The target is subunit C of the bacterial excinuclease ABC, a DNA repair enzyme; the sequence here may be a single domain of it.

Target sequence: MNPVRDNQFYYVYVLRSQKNKIWYTGFTIDLRKRFKEHNNNKIGWTKNRGPFELIYYEACKDIADAKLREKYLKSGMGKRYLKNRLKRFLSLTG

The binder is a nanobody, numbered sequentially along its chain.

Starting nanobody: QVQLVESGGGLVQAGGSLRLSCAASGSISFIESMGWYRQAPGKQRELVAAIISNGRTVYADSVKGRFTLSRDNAKNTVYLQMNSLKPEDTAVYYCNVQGDDDYWGQGTQVTVSS

A model of the two together, with the target as the first chain:
């Protein structure tokens, strides 16, 4: 088995709390599993801050690329970028 | 609140071996990956090896066949067995745990003399 040849994607994702509208940005290899765990109120910063809505994700094939992207999207510049990119969704649901 | 304690670095002759260890302490809610990065003077930090949460291990091409990453799940500890060391492996090696946040150790120096 060669990890470089597998269809493994690395995900950077953004959740929005339906309770207080705060964003959580994370990294995972299994988006469905991690989202379910956040919404079961069992893990990390998101514990007891749910329910959460998945509002954005990106996927790429290199783990280091994904980690750098997560760092950017957590930054003030990254949040401004996403608010502009998602402006229609945010205006309709916000 | 989370600390990564690294050990095992040092000076070794080319062709030699070292074993790095990294123990994670504190409250970590979940782990997506654990592993090692390295940074040589004047270069960017680069991935060496990581175990991802599905059990697969990713290695940099430059270390494949020479380095082996292993994990003790009971202790939240990873080990990097580094064999057939080359002067090019000289760097500060950083433990990394990616989970609910991105945690880094302070680094341990590995120096490989010719």
């Amino acid at each position: 088995m060669n990890p470089v040849r597998d269809n493994q994607f690395y995900y950077v994702y953004v959740l929005r709390s339906q309770k207080n509208k705060i964003w959580y940005t994370g990294f995972t290899i299994d988006l469905r599993k991690r989202f379910k765990e956040h919404n079961n109120n069992k893990i990390g910063w998101t514990k007891n801050r749910g329910p959460f809505e998945l509002i954005y994700y990106e996927a790429c094939k290199d783990i280091a690329d994904a980690k750098l992207r997560e760092k950017y999207l957590k930054s003030g510049m990254g949040k401004r970028y996403l608010k502009n990119r998602l402006k229609r969704f945010l205006s309709l649901t916000g | 609140q989370v600390q990564l304690v690294e050990s095992g670095g040092g000076l070794v002759q080319a062709g030699g071996s070292l074993r790095l260890s990294c123990a994670a302490s504190g409250s970590i809610s979940f782990i997506e990956s654990m592993g090692w990065y390295r940074q040589a003077p004047g270069k960017q930090r680069e991935l060496v090896a990581a175990i991802i949460s599905n059990g697969r291990t990713v290695y940099a091409d430059s270390v494949k066949g020479r380095f082996t990453l292993s994990r003790d799940n009971a202790k939240n500890t990873v080990y990097l067995q580094m064999n057939s060391l080359k002067p090019e492996d000289t760097a500060v090696y950083y433990c990394n745990v990616q989970g609910d946040d991105d945690y880094w150790g302070q680094g341990t120096q590995v120096t490989v003399s010719s």

The site on the target spans strand residues Y10, Y24, F27 and T28, helix residues including R34, E37, K67, E70 and K74, and loop residues including D6, Q8, I29 and I43. All structures and outcomes here are computed, not measured. Each trial mutates the incumbent, the best nanobody so far, and is compared with it.

Q: Trial 1 makes T57F in CDR2, where T57 has no steady contact with the target. What happens?

A: The mutation is predicted to strengthen binding, and the variant becomes the incumbent. F57 has no steady contact either, but the nanobody's W104 now packs against target K67. Any benefit is probably indirect, since the contacts at position 57 do not explain it.

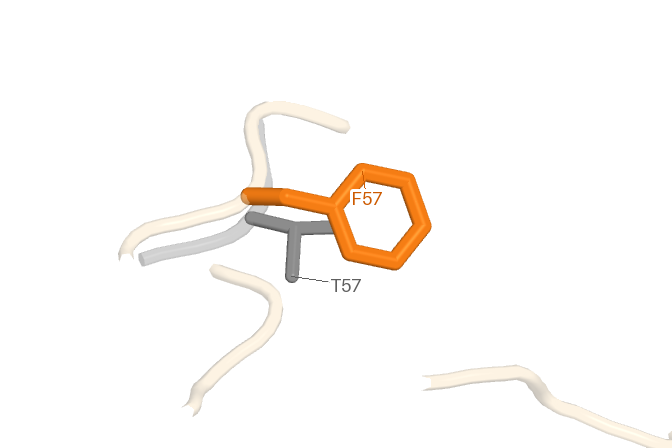
T57F, with no target residue near enough to draw; close-ups show old side chains in gray, new ones in orange and target residues in blue. Each close-up shows one of several predicted models, with close polar atoms joined by dashes; some don't hold up in repeat predictions, and the text doesn't count them.

Q: In the incumbent, D101 of CDR3 only grazes target K74. How does D101E fare in trial 2?

A: Predicted binding is about the same, so the incumbent stays. Glutamate keeps the negative charge and adds reach, yet it too only grazes K74, which suggests that length is not limiting here.

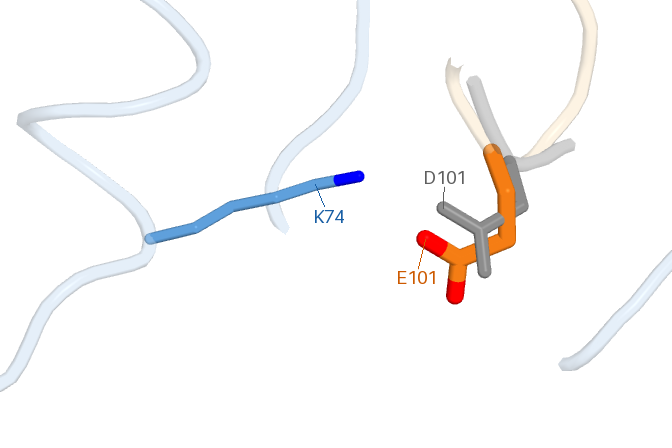
D101E beside target K74.

Q: Trial 3 is S53Y/R56Y/D102Q. S53 and R56 in CDR2 brush target I29 and Q8, respectively, while D102 in CDR3 forms a salt bridge with target K67. What is the result?

A: Predicted binding is much weaker, and the variant is dropped. Its position on the target is too uncertain to read contacts from. Losing the charge opposite K67 or crowding CDR2 with aromatic rings could each contribute.

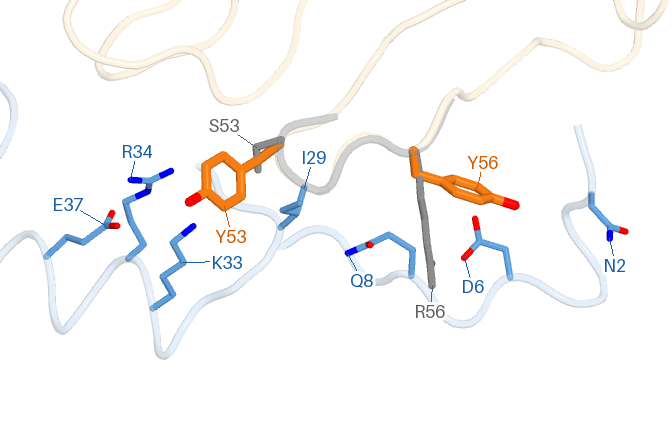
S53Y and R56Y overlaid on the incumbent's pose, with target residues including D6, Q8 and I29.

Q: E32 in CDR1 rests against target F27 and T28, hydrogen-bonds to T28 and the I29 backbone, and forms a salt bridge with R34. What does E32Q do in trial 4?

A: It is predicted to weaken binding greatly and is rejected. No reliable pose emerges. Glutamine has nearly the same shape but no charge, so this particular incumbent may depend on the attraction to R34.

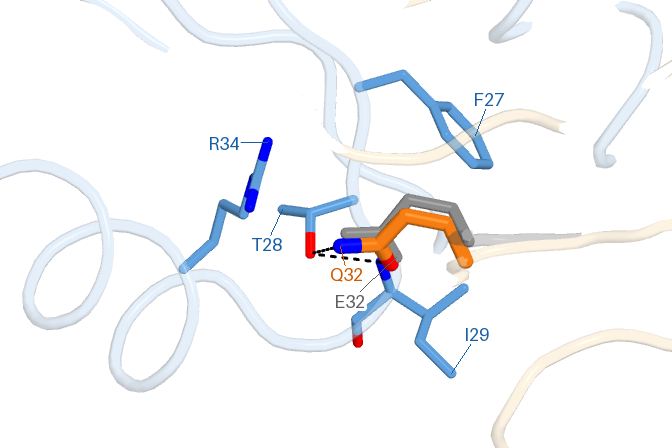
E32Q with target F27, T28, I29 and R34.

Q: Trial 5 combines S29R/I52E/D100P. S29 hydrogen-bonds to the backbone of target G44, I52 packs against target Q8, Y10 and I29, and D100 lies against G44. How does it compare?

A: The variant is predicted to bind far more weakly and is set aside. It has no dependable placement. A charge at 52 seems ill suited to the tyrosine and isoleucine opposite, though the bulky arginine or loop-constraining proline could also be responsible.

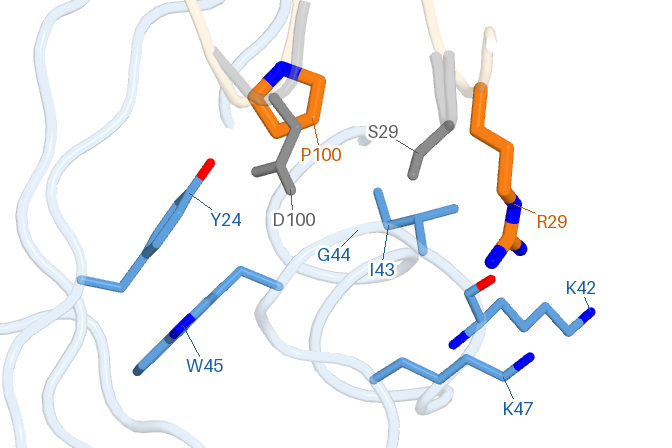
S29R and D100P overlaid on the incumbent's pose, with target residues including Y24, I43, G44 and W45.

Q: Trial 6 makes D102G, replacing an aspartate that pairs with target K67. What follows?

A: Predicted binding is weaker, and D102 stays. G102 merely brushes target K74, and the nanobody's W104 leaves K67. The nanobody's S33 gains a hydrogen bond to K67 and its E32 packs against target R34, but these apparently cannot make up for the missing salt bridge and the added flexibility of glycine.

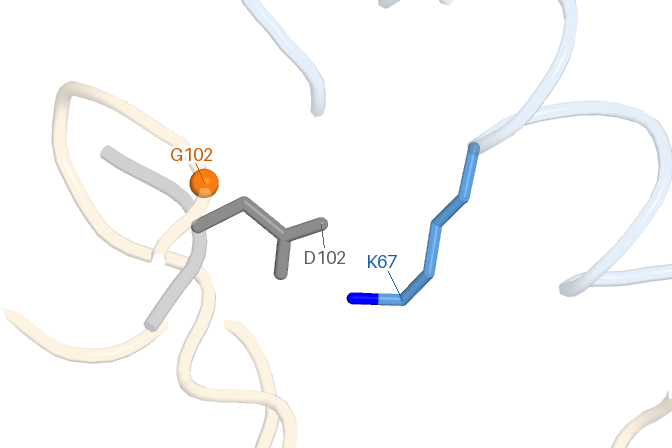
D102G beside target K67.

Q: Trial 7 tests F30Y/S53G/D102R. F30 in CDR1 packs against target R34 and I43, S53 skims target I29, and D102 pairs with target K67. What is predicted?

A: Predicted binding is far weaker, so nothing is kept. The pose is unresolved. Arginine at 102 would confront K67 with a like charge, a plausible cause, although the other mutations cannot be judged separately.

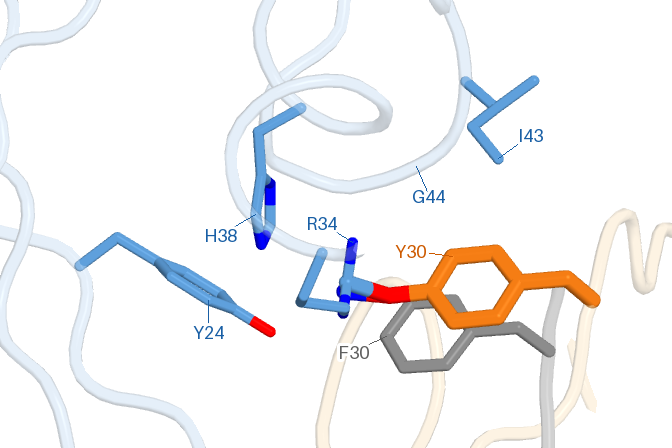
F30Y with target residues including R34, H38 and I43.

Q: S29 bonds to the target's G44 backbone, while S53 and D101 lightly touch its I29 and K74, respectively. How does S29H/S53W/D101A do in trial 8?

A: The combination is predicted to weaken binding sharply and is discarded. No trustworthy arrangement of the complex is found. Tryptophan may be too large for position 53, but the trial does not isolate it.

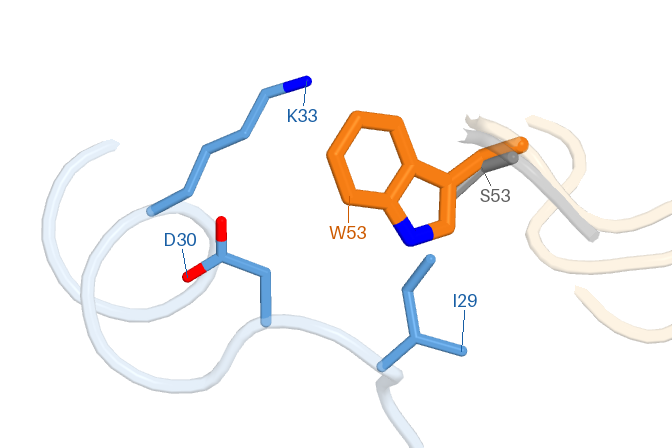
S53W overlaid on the incumbent's pose, with target I29, D30 and K33.

Q: Trial 9 is F30Y/S53M/N54G. F30 lies against target R34 and I43, S53 grazes target I29, and N54 hydrogen-bonds to target Q8 while packing on I29. What happens?

A: This variant is predicted to bind much more weakly, and the incumbent stands. Its contacts cannot be assigned with confidence. Glycine removes the amide that bonds to Q8, which may matter alongside the other changes.

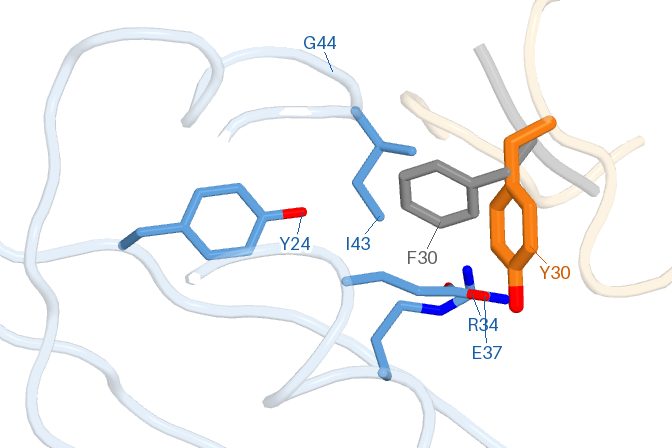
F30Y overlaid on the incumbent's pose, with target residues including R34, E37 and I43.

Q: Trial 10 makes N54Q/N96Y. N54 meets target Q8 and I29, and N96 in CDR3 hydrogen-bonds to target K67. What is the effect?

A: Predicted binding is much weaker, and both asparagines are retained. The variant finds no convincing pose. Both replacements can form hydrogen bonds, but their longer side chains may put the polar groups out of position.

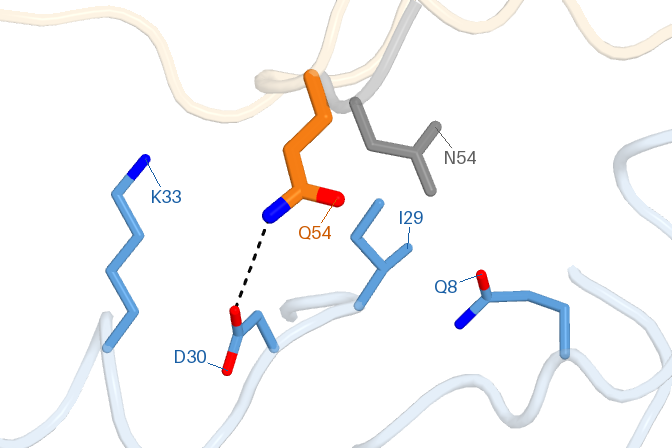
N54Q with target Q8, I29, D30 and K33.

Q: Trial 11 joins S29P/E32Q/Q98H. S29 bonds to the target's G44 backbone, and E32 engages its F27, T28, I29 and R34. Q98 in CDR3 packs on target F27 and hydrogen-bonds to K67 and E70. How does it fare?

A: The variant is predicted to bind more tightly and becomes the incumbent. P29 packs against target I43, and the nanobody's F30 gains contact with target E37. Q32 loses the R34 salt bridge but keeps the other contacts, and H98 preserves those of Q98.

Proline may steady CDR1, and histidine offers a flat ring to F27 along with hydrogen-bonding nitrogens. Since E32Q alone is predicted to weaken binding, one or both companions evidently change its effect.

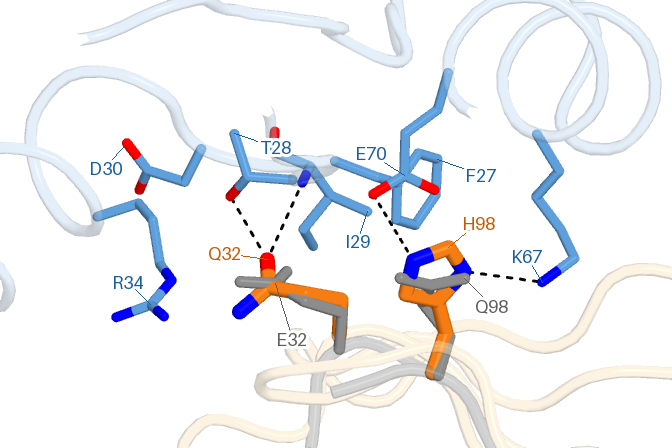
E32Q and Q98H with target residues including F27, T28, R34, K67 and E70.

Q: Trial 12 makes P29A/F30L/S53G. P29 rests on target I43, F30 on target R34, E37 and I43, and S53 skims target I29. What results?

A: The mutations are predicted to weaken binding substantially, and none is kept. L30 and G53 touch the same residues as before, but A29 has no steady contact and the nanobody's W104 leaves target K67. Smaller side chains and looser loops may together reduce the fit.

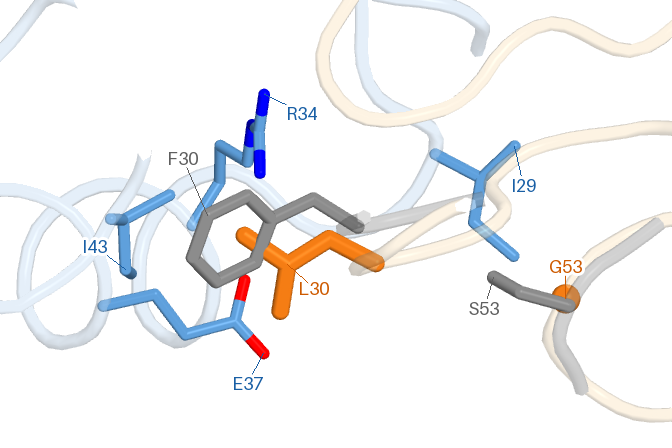
F30L and S53G with target I29, R34, E37 and I43.

Q: Trial 13 is F30R/I52L/D101F. F30 packs on target R34, E37 and I43, and I52 on target Q8, Y10 and I29. In this incumbent, D101 forms a salt bridge with target K74. What is the outcome?

A: Predicted binding is essentially unchanged, so the incumbent remains. R30 packs on R34 and E37, putting its positive charge near that of R34. L52 keeps the old contacts, F101 packs against target W45, and the nanobody's D100 gains a salt bridge to R34. Its P29 and W104 lose their packing. Gains and losses may roughly cancel.

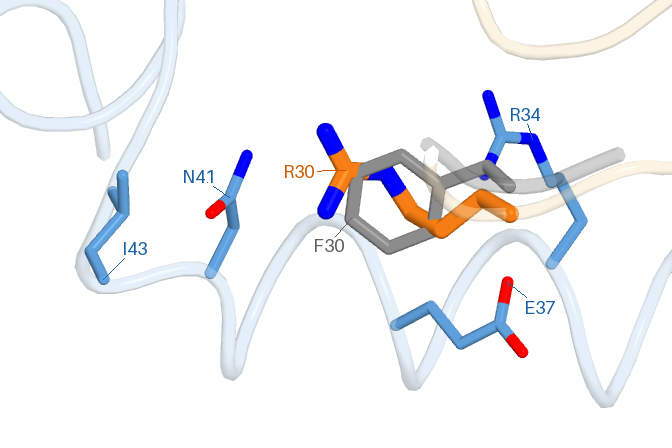
F30R with target R34, E37, N41 and I43.

Q: Trial 14 pairs F30Y/I52L, with F30 lying against target R34, E37 and I43, and I52 against target Q8, Y10 and I29. How does it compare?

A: Predicted binding is stronger, making this the incumbent. Both residues keep the same partners, so the contacts alone do not explain the gain. Tyrosine's hydroxyl may suit the charged surroundings, or leucine's branching may fit better. The result also suggests that F30Y need not be the cause of the losses in trials 7 and 9.

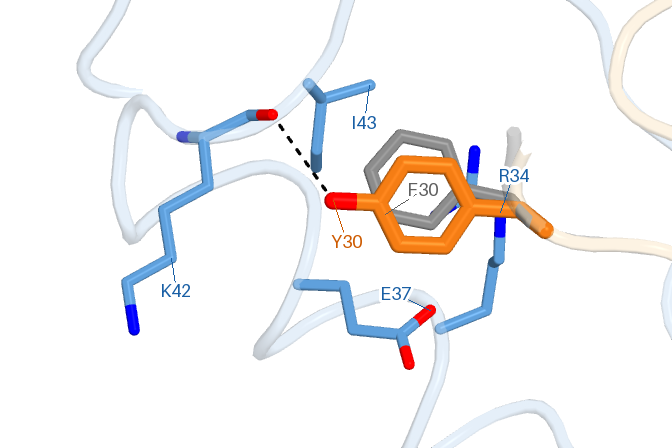
F30Y with target R34, E37, K42 and I43.

Q: Trial 15 makes Y30N/S33N/R56T. Y30 packs on target R34, E37 and I43, S33 brushes target I63 and K67, and R56 now forms a salt bridge with target D6. What happens?

A: The variant is predicted to bind far more weakly and is rejected. N30 retains only I43, N33 packs on I63, and T56 has no steady contact. The nanobody's Q32 gains packing on target R34 but loses its bond to the I29 backbone, while L52 and N54 lose their hold on target Q8. Shortening side chains in both CDR1 and CDR2 probably loosens the shared interface.

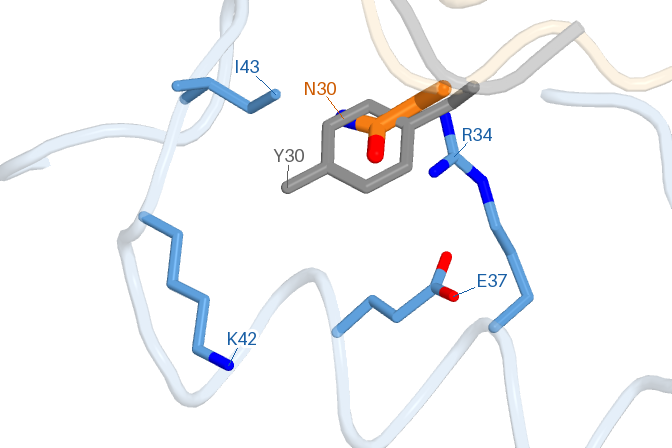
Y30N with target R34, E37, K42 and I43.

Q: Trial 16 changes CDR3 with G99L/D100P. G99 has no steady contact, and D100 grazes target Y24 and K74. What is predicted?

A: Predicted binding is much weaker, and the incumbent holds. L99 and P100 make only glancing contacts. The nanobody's H98 trades its hydrogen bond to target K67 for packing, its Y37 leaves K67, and its Y30 leaves target R34. Replacing glycine and adding proline may force the loop into a less suitable shape.

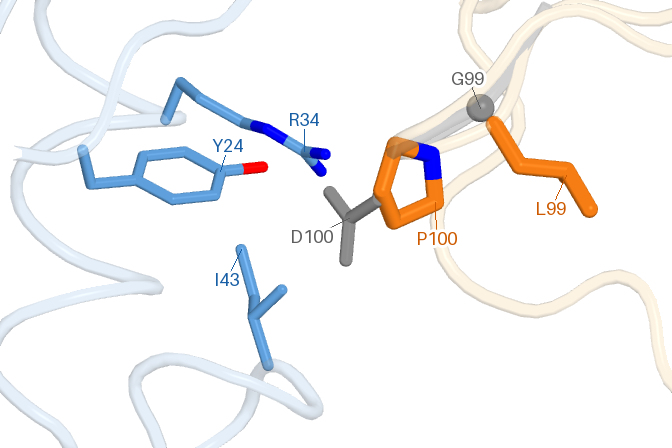
G99L and D100P with target Y24, R34 and I43.

The best design overall comes from trial 14 and carries S29P/F30Y/E32Q/I52L/T57F/Q98H. It is predicted to bind much more tightly than the start, with moderate confidence in the modelled interface.

Final nanobody: QVQLVESGGGLVQAGGSLRLSCAASGSIPYIQSMGWYRQAPGKQRELVAAILSNGRFVYADSVKGRFTLSRDNAKNTVYLQMNSLKPEDTAVYYCNVHGDDDYWGQGTQVTVSS

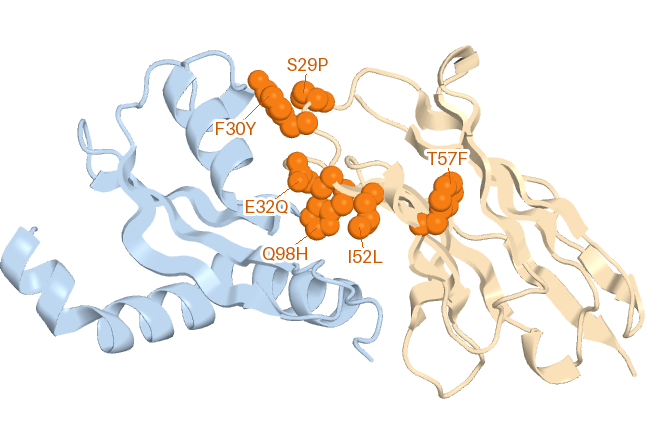
The final complex, with the target pale blue, the nanobody pale orange and side chains that differ from the start as orange spheres.

For this target, the predictions favor a nanobody that surrounds target K67 with an acidic D102, hydrogen bonds from N96 and H98, and packing from framework Y37. H98 also reaches target F27 and E70. In CDR1, they favor a large side chain at 30, with tyrosine in the best design, against target R34, E37 and I43. Position 32 needs to hydrogen-bond to target T28 and the I29 backbone, and glutamine is favored there only in the company of P29 and H98. In CDR2, they favor a branched hydrophobic residue at 52 against target Q8, Y10 and I29, a short amide at 54 for Q8, and arginine at 56 for D6. F57 is favored without steady contact, and position 101 appears tolerant.

The predictions argue against removing the acid at 102 or neutralizing E32 alone. Replacing S53 or N54, charging position 52 and putting proline at 100 also accompany much weaker predicted binding, though only in combinations, so their individual effects remain uncertain.